Side-chain substitutions in a nanobody designed against a ketosteroid isomerase-like protein

Target, a ketosteroid isomerase-like protein from Nonomuraea fuscirosea: MSDDEVRHLFQTVDTFDPDAFAKLLAEDVTMVFGNAEPMVGREAVADGLRAFYATIGGLRHRIVRHWRVGADSIAETEVTYRRLDGKDVSAAAVTIWRTRDDGLISDYRIFIDLAPLYATT

Starting binder, a nanobody (VHH) of 124 residues: QVQLVESGGGLVQAGGSLTLSCVASGRTDNIYLMGWFRQAPGKEREFVAAIFVDDGITNYADSVKGRFTISRDDAKNTVYLQMNSLKPEETAVYYCAAVRVTYVGNSGMLSVYWGQGTQVTVSS

Computed backbone of the complex, before any changes:
């Protein structure tokens, strides 16, 4: 996956629009967000993101580096969340996703610690 | 396990008002946020309003600002959605949601719970 394709993925995520992101996904996608239970299906992923996005005011990724291993892509990022109390919180994250031959994502995993986002500091 | 039960839906004329209620029961400790989403026929579920349990901060979709008000009764684990000046395009099933945040070791875990929904129909 080229630098431009990885950049496009995170630009799409950074639009803060679950439906725009869902268009990148296979209908039977599996998504795992941190330690949460897997979400299965494009609509379940979009609904889960809507609920998560209700807890924040926005997000933005900075791509640190990325790799590709066969059909799998791996990105190390720093994600900055805008909290609804006006504070920004950054976290290190690793996202691993699998792309089908038709270009749609069939598996999407985010390794992240969300504890700082929900802390009262 | 958190159970959410919505009530207060029904038929109302355009320009009218309704109040929706959602009662949370079960494992209600560590609920971080409660809110309302809606889904019109053939459309994706969309955010309407949310309230943070600890500090009472609210968030609204742009389409409902100034007309809808979310509030919370801590003693009853209940959130309310006051809907004023309703429009026909706001006909939808309204779902209550709760976001619970717990920890596994040092990592935060987010869990989302949904109610079964309550129908709101706004006639022209």
């Amino acid at each position: 996956m080229s630098d431009d394709e990885v950049r496009h993925l995170f630009q799409t995520v950074d639009t803060f629009d679950p439906d725009a992101f869902a268009k990148l996904l296979a209908e039977d996608v599996t998504m795992v967000f941190g330690n949460a239970e897997p979400m299965v299906g494009r609509e379940a992923v979009a609904d889960g993101l809507r609920a998560f996005y209700a807890t924040i005011g926005g997000l933005r990724h900075r791509i640190v580096r990325h790799w590709r291993v066969g059909a799998d892509s791996i990105a190390e990022t720093e994600v900055t969340y805008r909290r609804l109390d006006g504070k920004d919180v950054s976290a290190a994250a690793v996202t691993i996703w699998r792309t089908r031959d038709d270009g749609l994502i069939s598996d999407y995993r985010i390794f992240i610690d969300l504890a700082p986002l929900y802390a009262t500091t | 396990q958190v159970q959410l039960v919505e009530s207060g839906g029904g038929l109302v004329q355009a320009g009218g008002s309704l109040t929706l209620s959602c009662v949370a029961s079960g494992r209600t400790d560590n609920i971080y946020l409660m809110g309302w989403f809606r889904q019109a026929p053939g459309k994706e579920r969309e955010f309407v309003a949310a309230i943070f349990v600890d500090d009472g901060i609210t968030n609204y979709a742009d389409s409902v600002k100034g007309r809808f008000t979310i509030s919370r009764d801590d003693a009853k684990n209940t959130v309310y959605l006051q809907m004023n000046s309703l429009k026909p395009e706001e006909t939808a099933v309204y779902y209550c949601a709760a976001v619970r945040v717990t920890y596994v070791g040092n990592s935060g875990m987010l869990s989302v719970y949904w109610g079964q929904g309550t129908q709101v129909t706004v006639s022209s």

The site on the target includes a helical stretch from Asp47 to Thr55, a largely nonpolar patch at Leu114, Ala115 and Tyr118, and loops bearing Asn35, Leu84, Asp85 and Asp113. The binder meets it with all three complementarity-determining regions (CDRs) and part of its framework. Residues are numbered sequentially along each chain, without an antibody numbering scheme.

All structures and binding outcomes here are computed predictions, not measurements. Each mutant is made from and compared with the parent, meaning the best design so far.

1. Asn59Ser + Asn106Val + Ser107Thr alters the binder's CDR2, where Asn59 rests on target Leu84, and its CDR3, where Asn106 grazes target Asp113 and Ala115 and Ser107 grazes target Asn35 and Asp113. For this binder, the combination is predicted to hinder binding severely, and it is dropped. No reliable bound structure emerges, and the loss cannot be assigned to any one substitution.

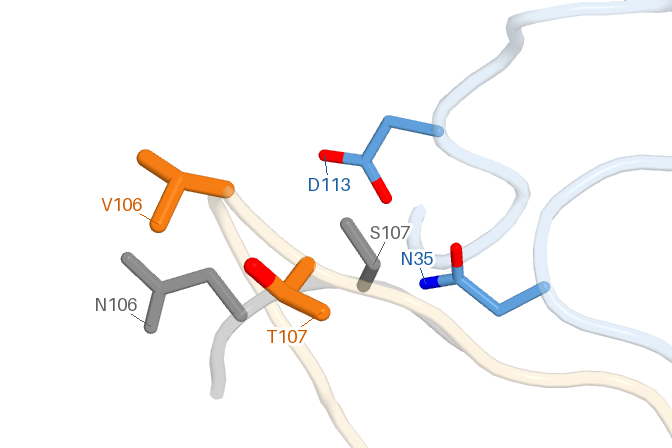
Ser107Thr and Asn106Val near target Asn35 and Asp113, with old side chains gray, new ones orange and target residues blue. These views use one predicted model apiece and draw its polar contacts as dashes; some don't hold up in repeat predictions, and the text doesn't count them.

2. Leu110Phe enlarges a CDR3 side chain that lies against target Phe52 and Tyr118. Relative to the parent, the modelled association is essentially unaltered, so leucine stays. The ring keeps both contacts and also reaches target Phe33, while binder Leu33 loses touch with target Ala54. The gain and the loss may offset each other.

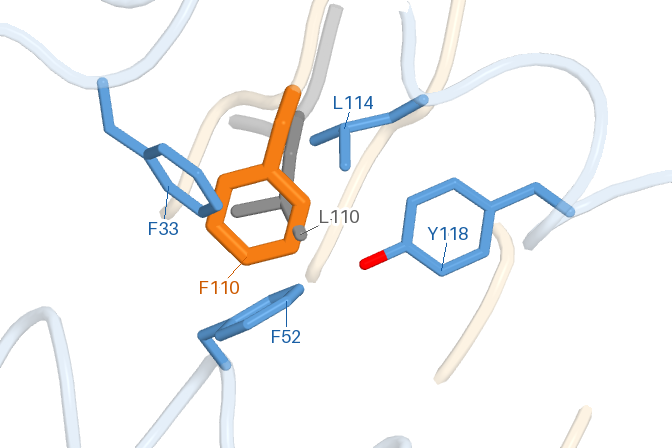
Leu110Phe with target Phe33, Phe52, Leu114 and Tyr118.

3. Leu110Val shortens the same side chain beside target Phe52 and Tyr118. The predicted effect on binding is negative, and the parent stands. The mutant cannot be placed on the target with confidence, but valine is plausibly too short to reach the aromatic rings as leucine and phenylalanine do.

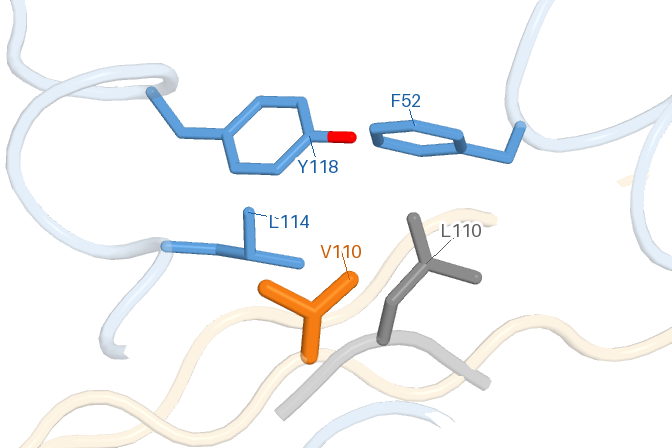
Leu110Val with target Phe52, Leu114 and Tyr118.

4. Tyr32Phe removes the hydroxyl from a CDR1 residue in contact with target Thr55 and Tyr118. Computed binding after this substitution is much weaker, and tyrosine is retained. The hydroxyl therefore seems to matter, although the parent shows no hydrogen bond from it to the target and the mutant gives no dependable structure to explain why.

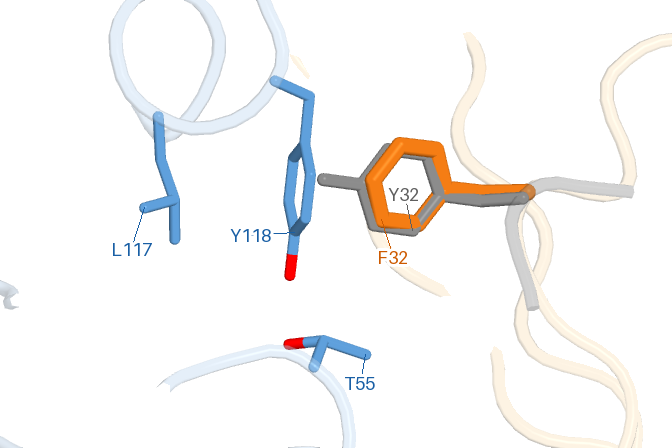
Tyr32Phe with target Thr55, Leu117 and Tyr118.

5. Val99His replaces a CDR3 residue that sits against Ala51 and Thr55 of the target helix. For this mutant, predicted affinity falls sharply, and valine stays. Its binding geometry is uncertain, but a larger, more polar ring probably fits poorly where a compact aliphatic group meets the helix.

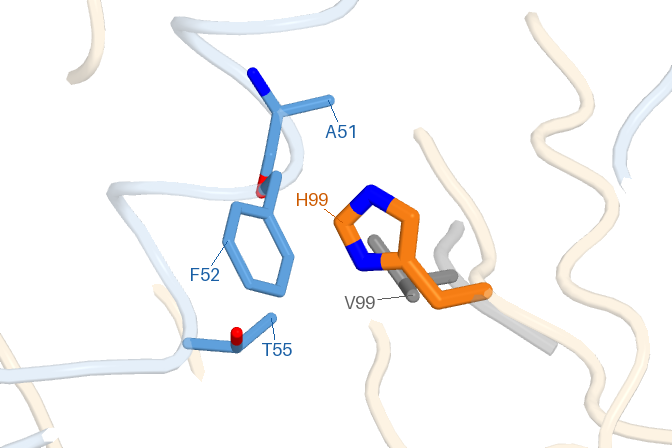
Val99His with target Ala51, Phe52 and Thr55.

6. Val101Ser puts a small polar residue in CDR3 where valine touches target Tyr118. With it, the binder is expected to hold the target far less avidly, and the parent is kept. No convincing complex is obtained; the loss of nonpolar surface beside the tyrosine ring is one possible cause.

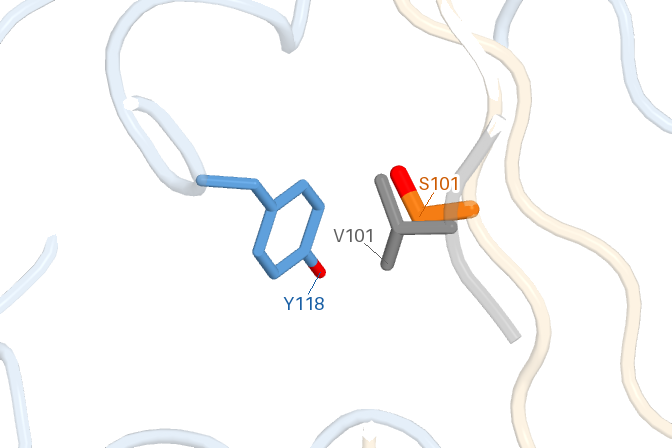
Val101Ser with target Tyr118.

7. Val101Phe + Tyr103Glu + Met109Asn changes CDR3 residues that touch target Tyr118, Ala115 and Asn35, respectively. For this binder, the set is predicted to be roughly binding-neutral, and it is not adopted. Phe101 spreads over target Leu114, Ala115 and Tyr118, and Glu103 stays on target Ala115. Asn109 keeps the contact with target Asn35 and hydrogen-bonds to the backbone of target Ala36. The added contacts may be balanced by a cost, such as partly burying the glutamate.

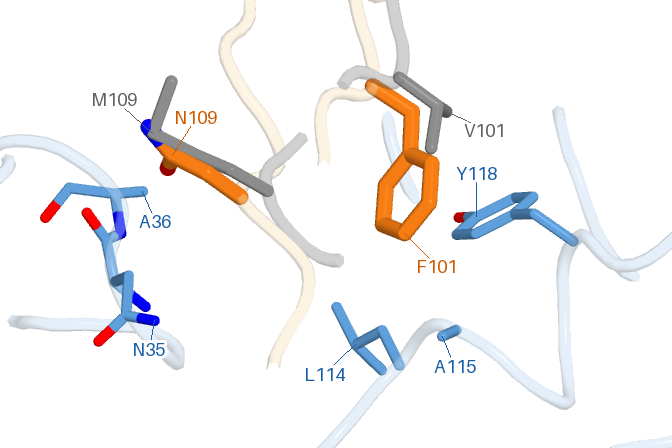
Val101Phe and Met109Asn with target Asn35, Ala36, Leu114, Ala115 and Tyr118.

8. Ile57Leu + Gly108Pro + Met109Arg involves a CDR2 residue lying on target Asp85, a CDR3 glycine whose backbone hydrogen-bonds to target Asp113, and its neighbor resting on target Asn35. Relative to the parent, the modelled association is greatly strengthened, and all three substitutions pass into a new parent. Pro108 trades the hydrogen bond for packing against target Leu114, Ala115 and Tyr118. Arg109 lies along target Asn35 and hydrogen-bonds to its backbone, while Leu57 only brushes target Leu84. Elsewhere in the binder, Val104 meets target Asn35, Ser107 hydrogen-bonds to target Asp113, and Tyr103 leaves target Ala115. Proline may both stiffen the loop and cover the nonpolar patch, though this mutant alone cannot apportion the credit.

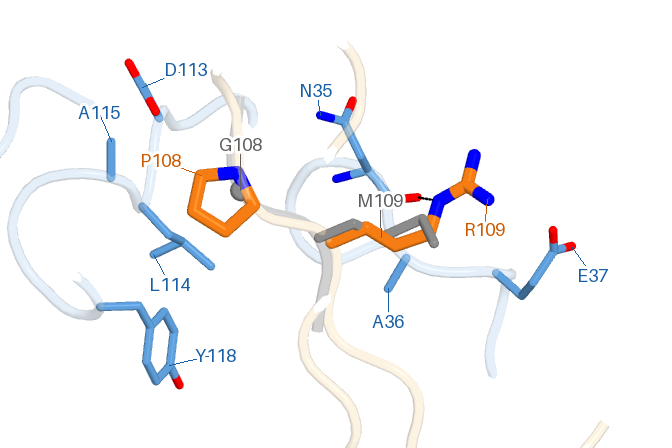
Gly108Pro and Met109Arg with target Asn35, Ala36, Glu37, Asp113, Leu114, Ala115 and Tyr118.

9. Pro108Ala removes the ring that lies on target Leu114, Ala115 and Tyr118. The computed effect on binding is negative, so proline stays. Of these contacts alanine keeps only Leu114. Binder Ser107 loses its hydrogen bond to target Asp113, and binder Tyr103 returns to target Ala115. Proline itself thus appears to contribute, through coverage, rigidity or both.

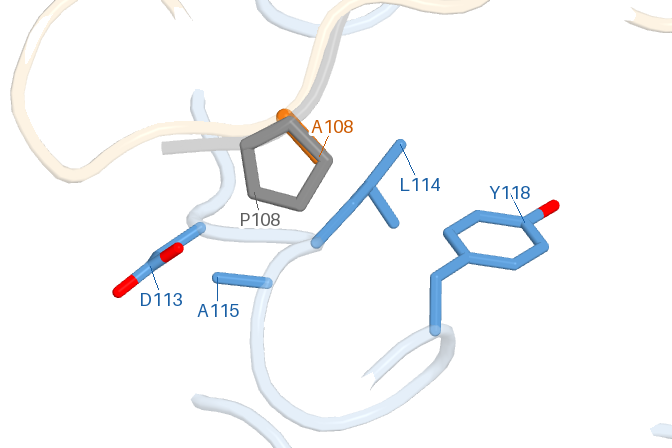
Pro108Ala with target Asp113, Leu114, Ala115 and Tyr118.

10. Pro108Ser brings a hydroxyl to the same nonpolar patch. Predicted binding after this substitution is much weaker, and the parent stands. Serine touches target Leu114 and Ala115 and hydrogen-bonds to the latter's backbone, but misses target Tyr118; binder Ser107 and Tyr103 respond as they do to alanine. The new bond apparently cannot repay the lost ring and the cost of stripping water from a hydroxyl.

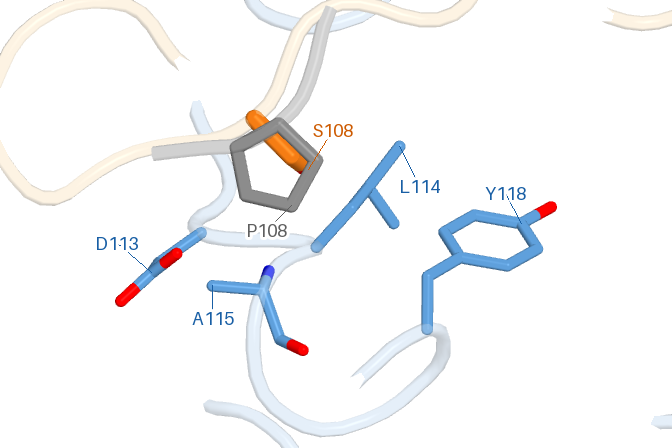
Pro108Ser with target Asp113, Leu114, Ala115 and Tyr118.

11. Val101Pro changes a CDR3 residue that has no persistent target contact in the current parent. For this mutant, predicted affinity falls steeply, and valine is retained. No trustworthy bound structure results. Because proline restricts the backbone and lacks an amide hydrogen, it may distort the loop that positions other contact residues.

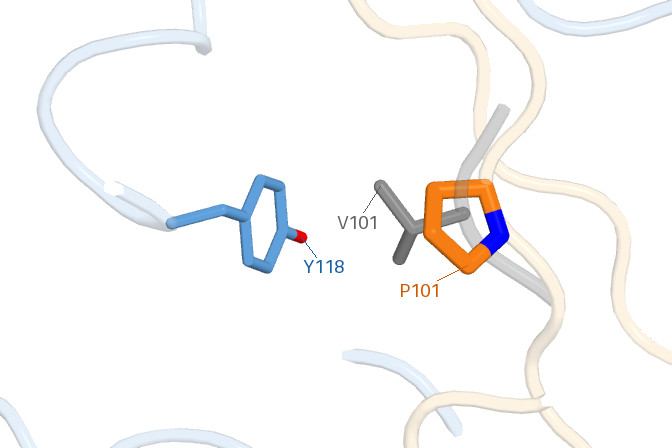
Val101Pro with target Tyr118.

12. Leu110Met places an unbranched side chain where leucine meets target Phe52 and Tyr118. With it, the binder is expected to hold the target more avidly, and this mutant becomes the parent. Met110 lies against target Phe33 and Phe52, giving up Tyr118. The backbone of binder Pro108 gains a hydrogen bond to target Asn35, and binder Asn59 settles on target Leu84. Meanwhile binder Val104 leaves target Asn35, and binder Ser107 loses hydrogen bonds to target Asn35 and Asp113. Phenylalanine also reaches Phe33 in the starting design, without benefit, so the advantage may lie in methionine's flexible fit.

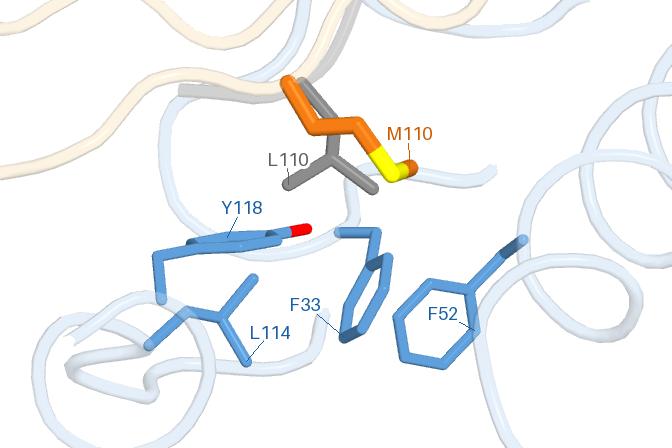
Leu110Met with target Phe33, Phe52, Leu114 and Tyr118.

13. Val112Ile adds a methyl group to a CDR3 residue resting on target Ala51. For this binder, the substitution is predicted to hinder binding, and valine stays. Isoleucine touches target Gly48 as well as Ala51. The contacts do not explain the loss, though crowding against the helix is possible.

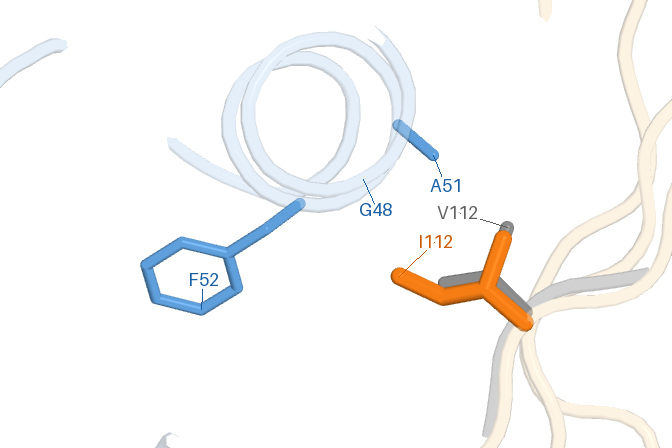
Val112Ile with target Gly48, Ala51 and Phe52.

14. Tyr103Trp + Ser111Ala + Val112Ile alters CDR3, where Tyr103 skims target Tyr118, Ser111 makes no lasting target contact and Val112 meets target Ala51. Relative to the parent, the modelled association is greatly weakened, and the set is discarded. Trp103 lies on target Ala115 and Tyr118, Ile112 lies on target Gly48 and Ala51, and Ala111 remains unengaged. Binder Leu57 gains contact with target Asp85, and binder Ser107 hydrogen-bonds to target Asn35. However, binder Val99 leaves target Ala51 and Thr55, and binder Pro108 loses its hydrogen bond to target Asn35, suggesting that the added bulk displaces the loop.

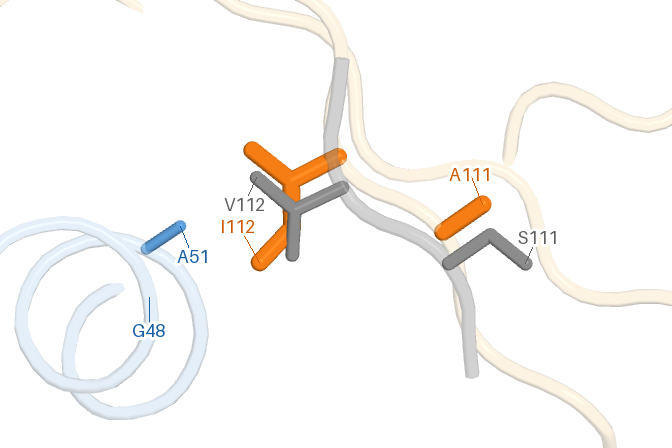
Val112Ile and Ser111Ala with target Gly48 and Ala51.

15. Tyr103Trp alone enlarges the residue that skims target Tyr118. The predicted effect on binding is negative, and tyrosine is kept. Tryptophan contacts target Ala115, Tyr118 and Ala119, so the cause is not evident from the contacts. Its penalty and that of Val112Ile may combine in the larger loss of mutant 14.

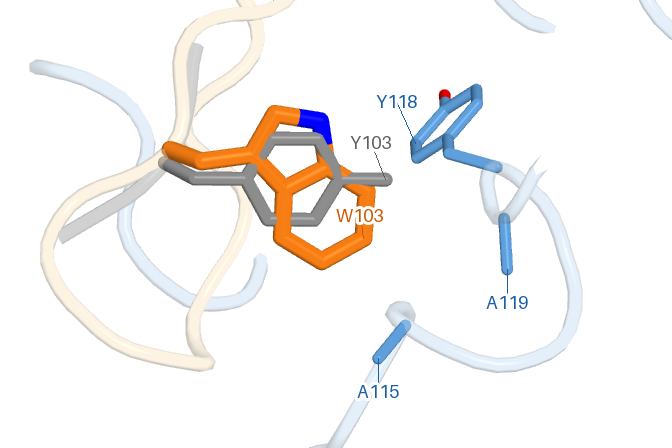
Tyr103Trp with target Ala115, Tyr118 and Ala119.

16. Pro108Gly + Arg109Gly + Met110Leu changes the CDR3 segment that hydrogen-bonds to target Asn35 and covers target Phe33, Phe52, Leu114, Ala115 and Tyr118. Computed binding after these substitutions is much weaker, and the parent stands. The glycines make only glancing contacts, and Leu110 returns to target Phe52 and Tyr118. Binder Phe37 and Trp114 pick up target Ala51, and binder Tyr103 regains target Ala115, without making up the difference. Lost packing, lost hydrogen bonds and a looser loop are all plausible causes.

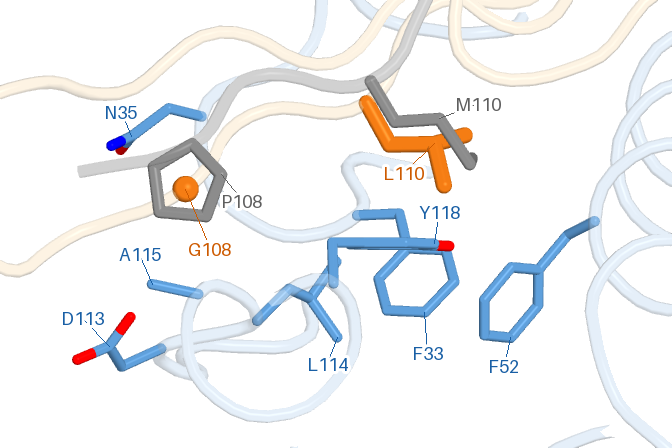
Pro108Gly and Met110Leu with target Phe33, Asn35, Phe52, Asp113, Leu114, Ala115 and Tyr118.

17. Tyr32Gln puts a flexible amide in place of the CDR1 ring spanning target Thr55 and Tyr118. For this mutant, predicted affinity falls sharply, and tyrosine stays. Glutamine keeps target Tyr118 but loses Thr55, while binder Arg109 gains contact with target Glu37. Together with Tyr32Phe, this suggests that neither a ring nor a polar group suffices alone.

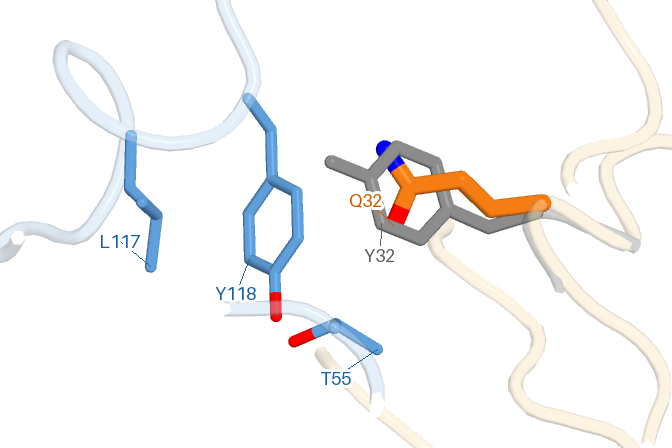
Tyr32Gln with target Thr55, Leu117 and Tyr118.

The best design overall is mutant 12, which differs from the start by Ile57Leu + Gly108Pro + Met109Arg + Leu110Met. Its interface is modelled with confidence, and its predicted binding is far stronger than that of the starting binder.

Final sequence: QVQLVESGGGLVQAGGSLTLSCVASGRTDNIYLMGWFRQAPGKEREFVAAIFVDDGLTNYADSVKGRFTISRDDAKNTVYLQMNSLKPEETAVYYCAAVRVTYVGNSPRMSVYWGQGTQVTVSS

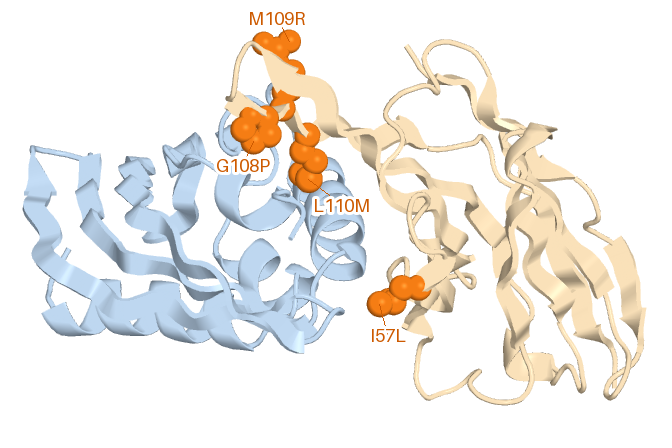
The whole final complex, with the target pale blue, the binder pale orange and the side chains that differ from the start as orange spheres.

The predictions favor a binder that presents CDR3 positions 108 to 110 to the target's nonpolar surface and Asn35 loop. At 108, proline covers target Leu114, Ala115 and Tyr118 and outperforms alanine and serine. At 110, a long, flexible nonpolar side chain suits target Phe33 and Phe52, with methionine the best of those tried. Arg109, which hydrogen-bonds to the backbone of target Asn35, and Leu57 belong to the favored combination, but neither is tested alone.

Along the target helix, the predictions favor tyrosine at binder position 32 and compact valines at 99 and 112. Binder Leu33, Phe37, Phe47, Phe52 and Trp114 also line this helix, and binder Arg45 forms a salt bridge with target Asp47, although none of these is varied.

The predictions disfavor serine or proline at binder position 101, a shortened side chain at 110, paired glycines at 108 and 109 (tried only alongside Met110Leu), and added bulk at 99, 103 or 112. Extra contacts alone are a poor guide to predicted affinity for this target, which appears to depend more on a close fit that leaves the rest of CDR3 well seated.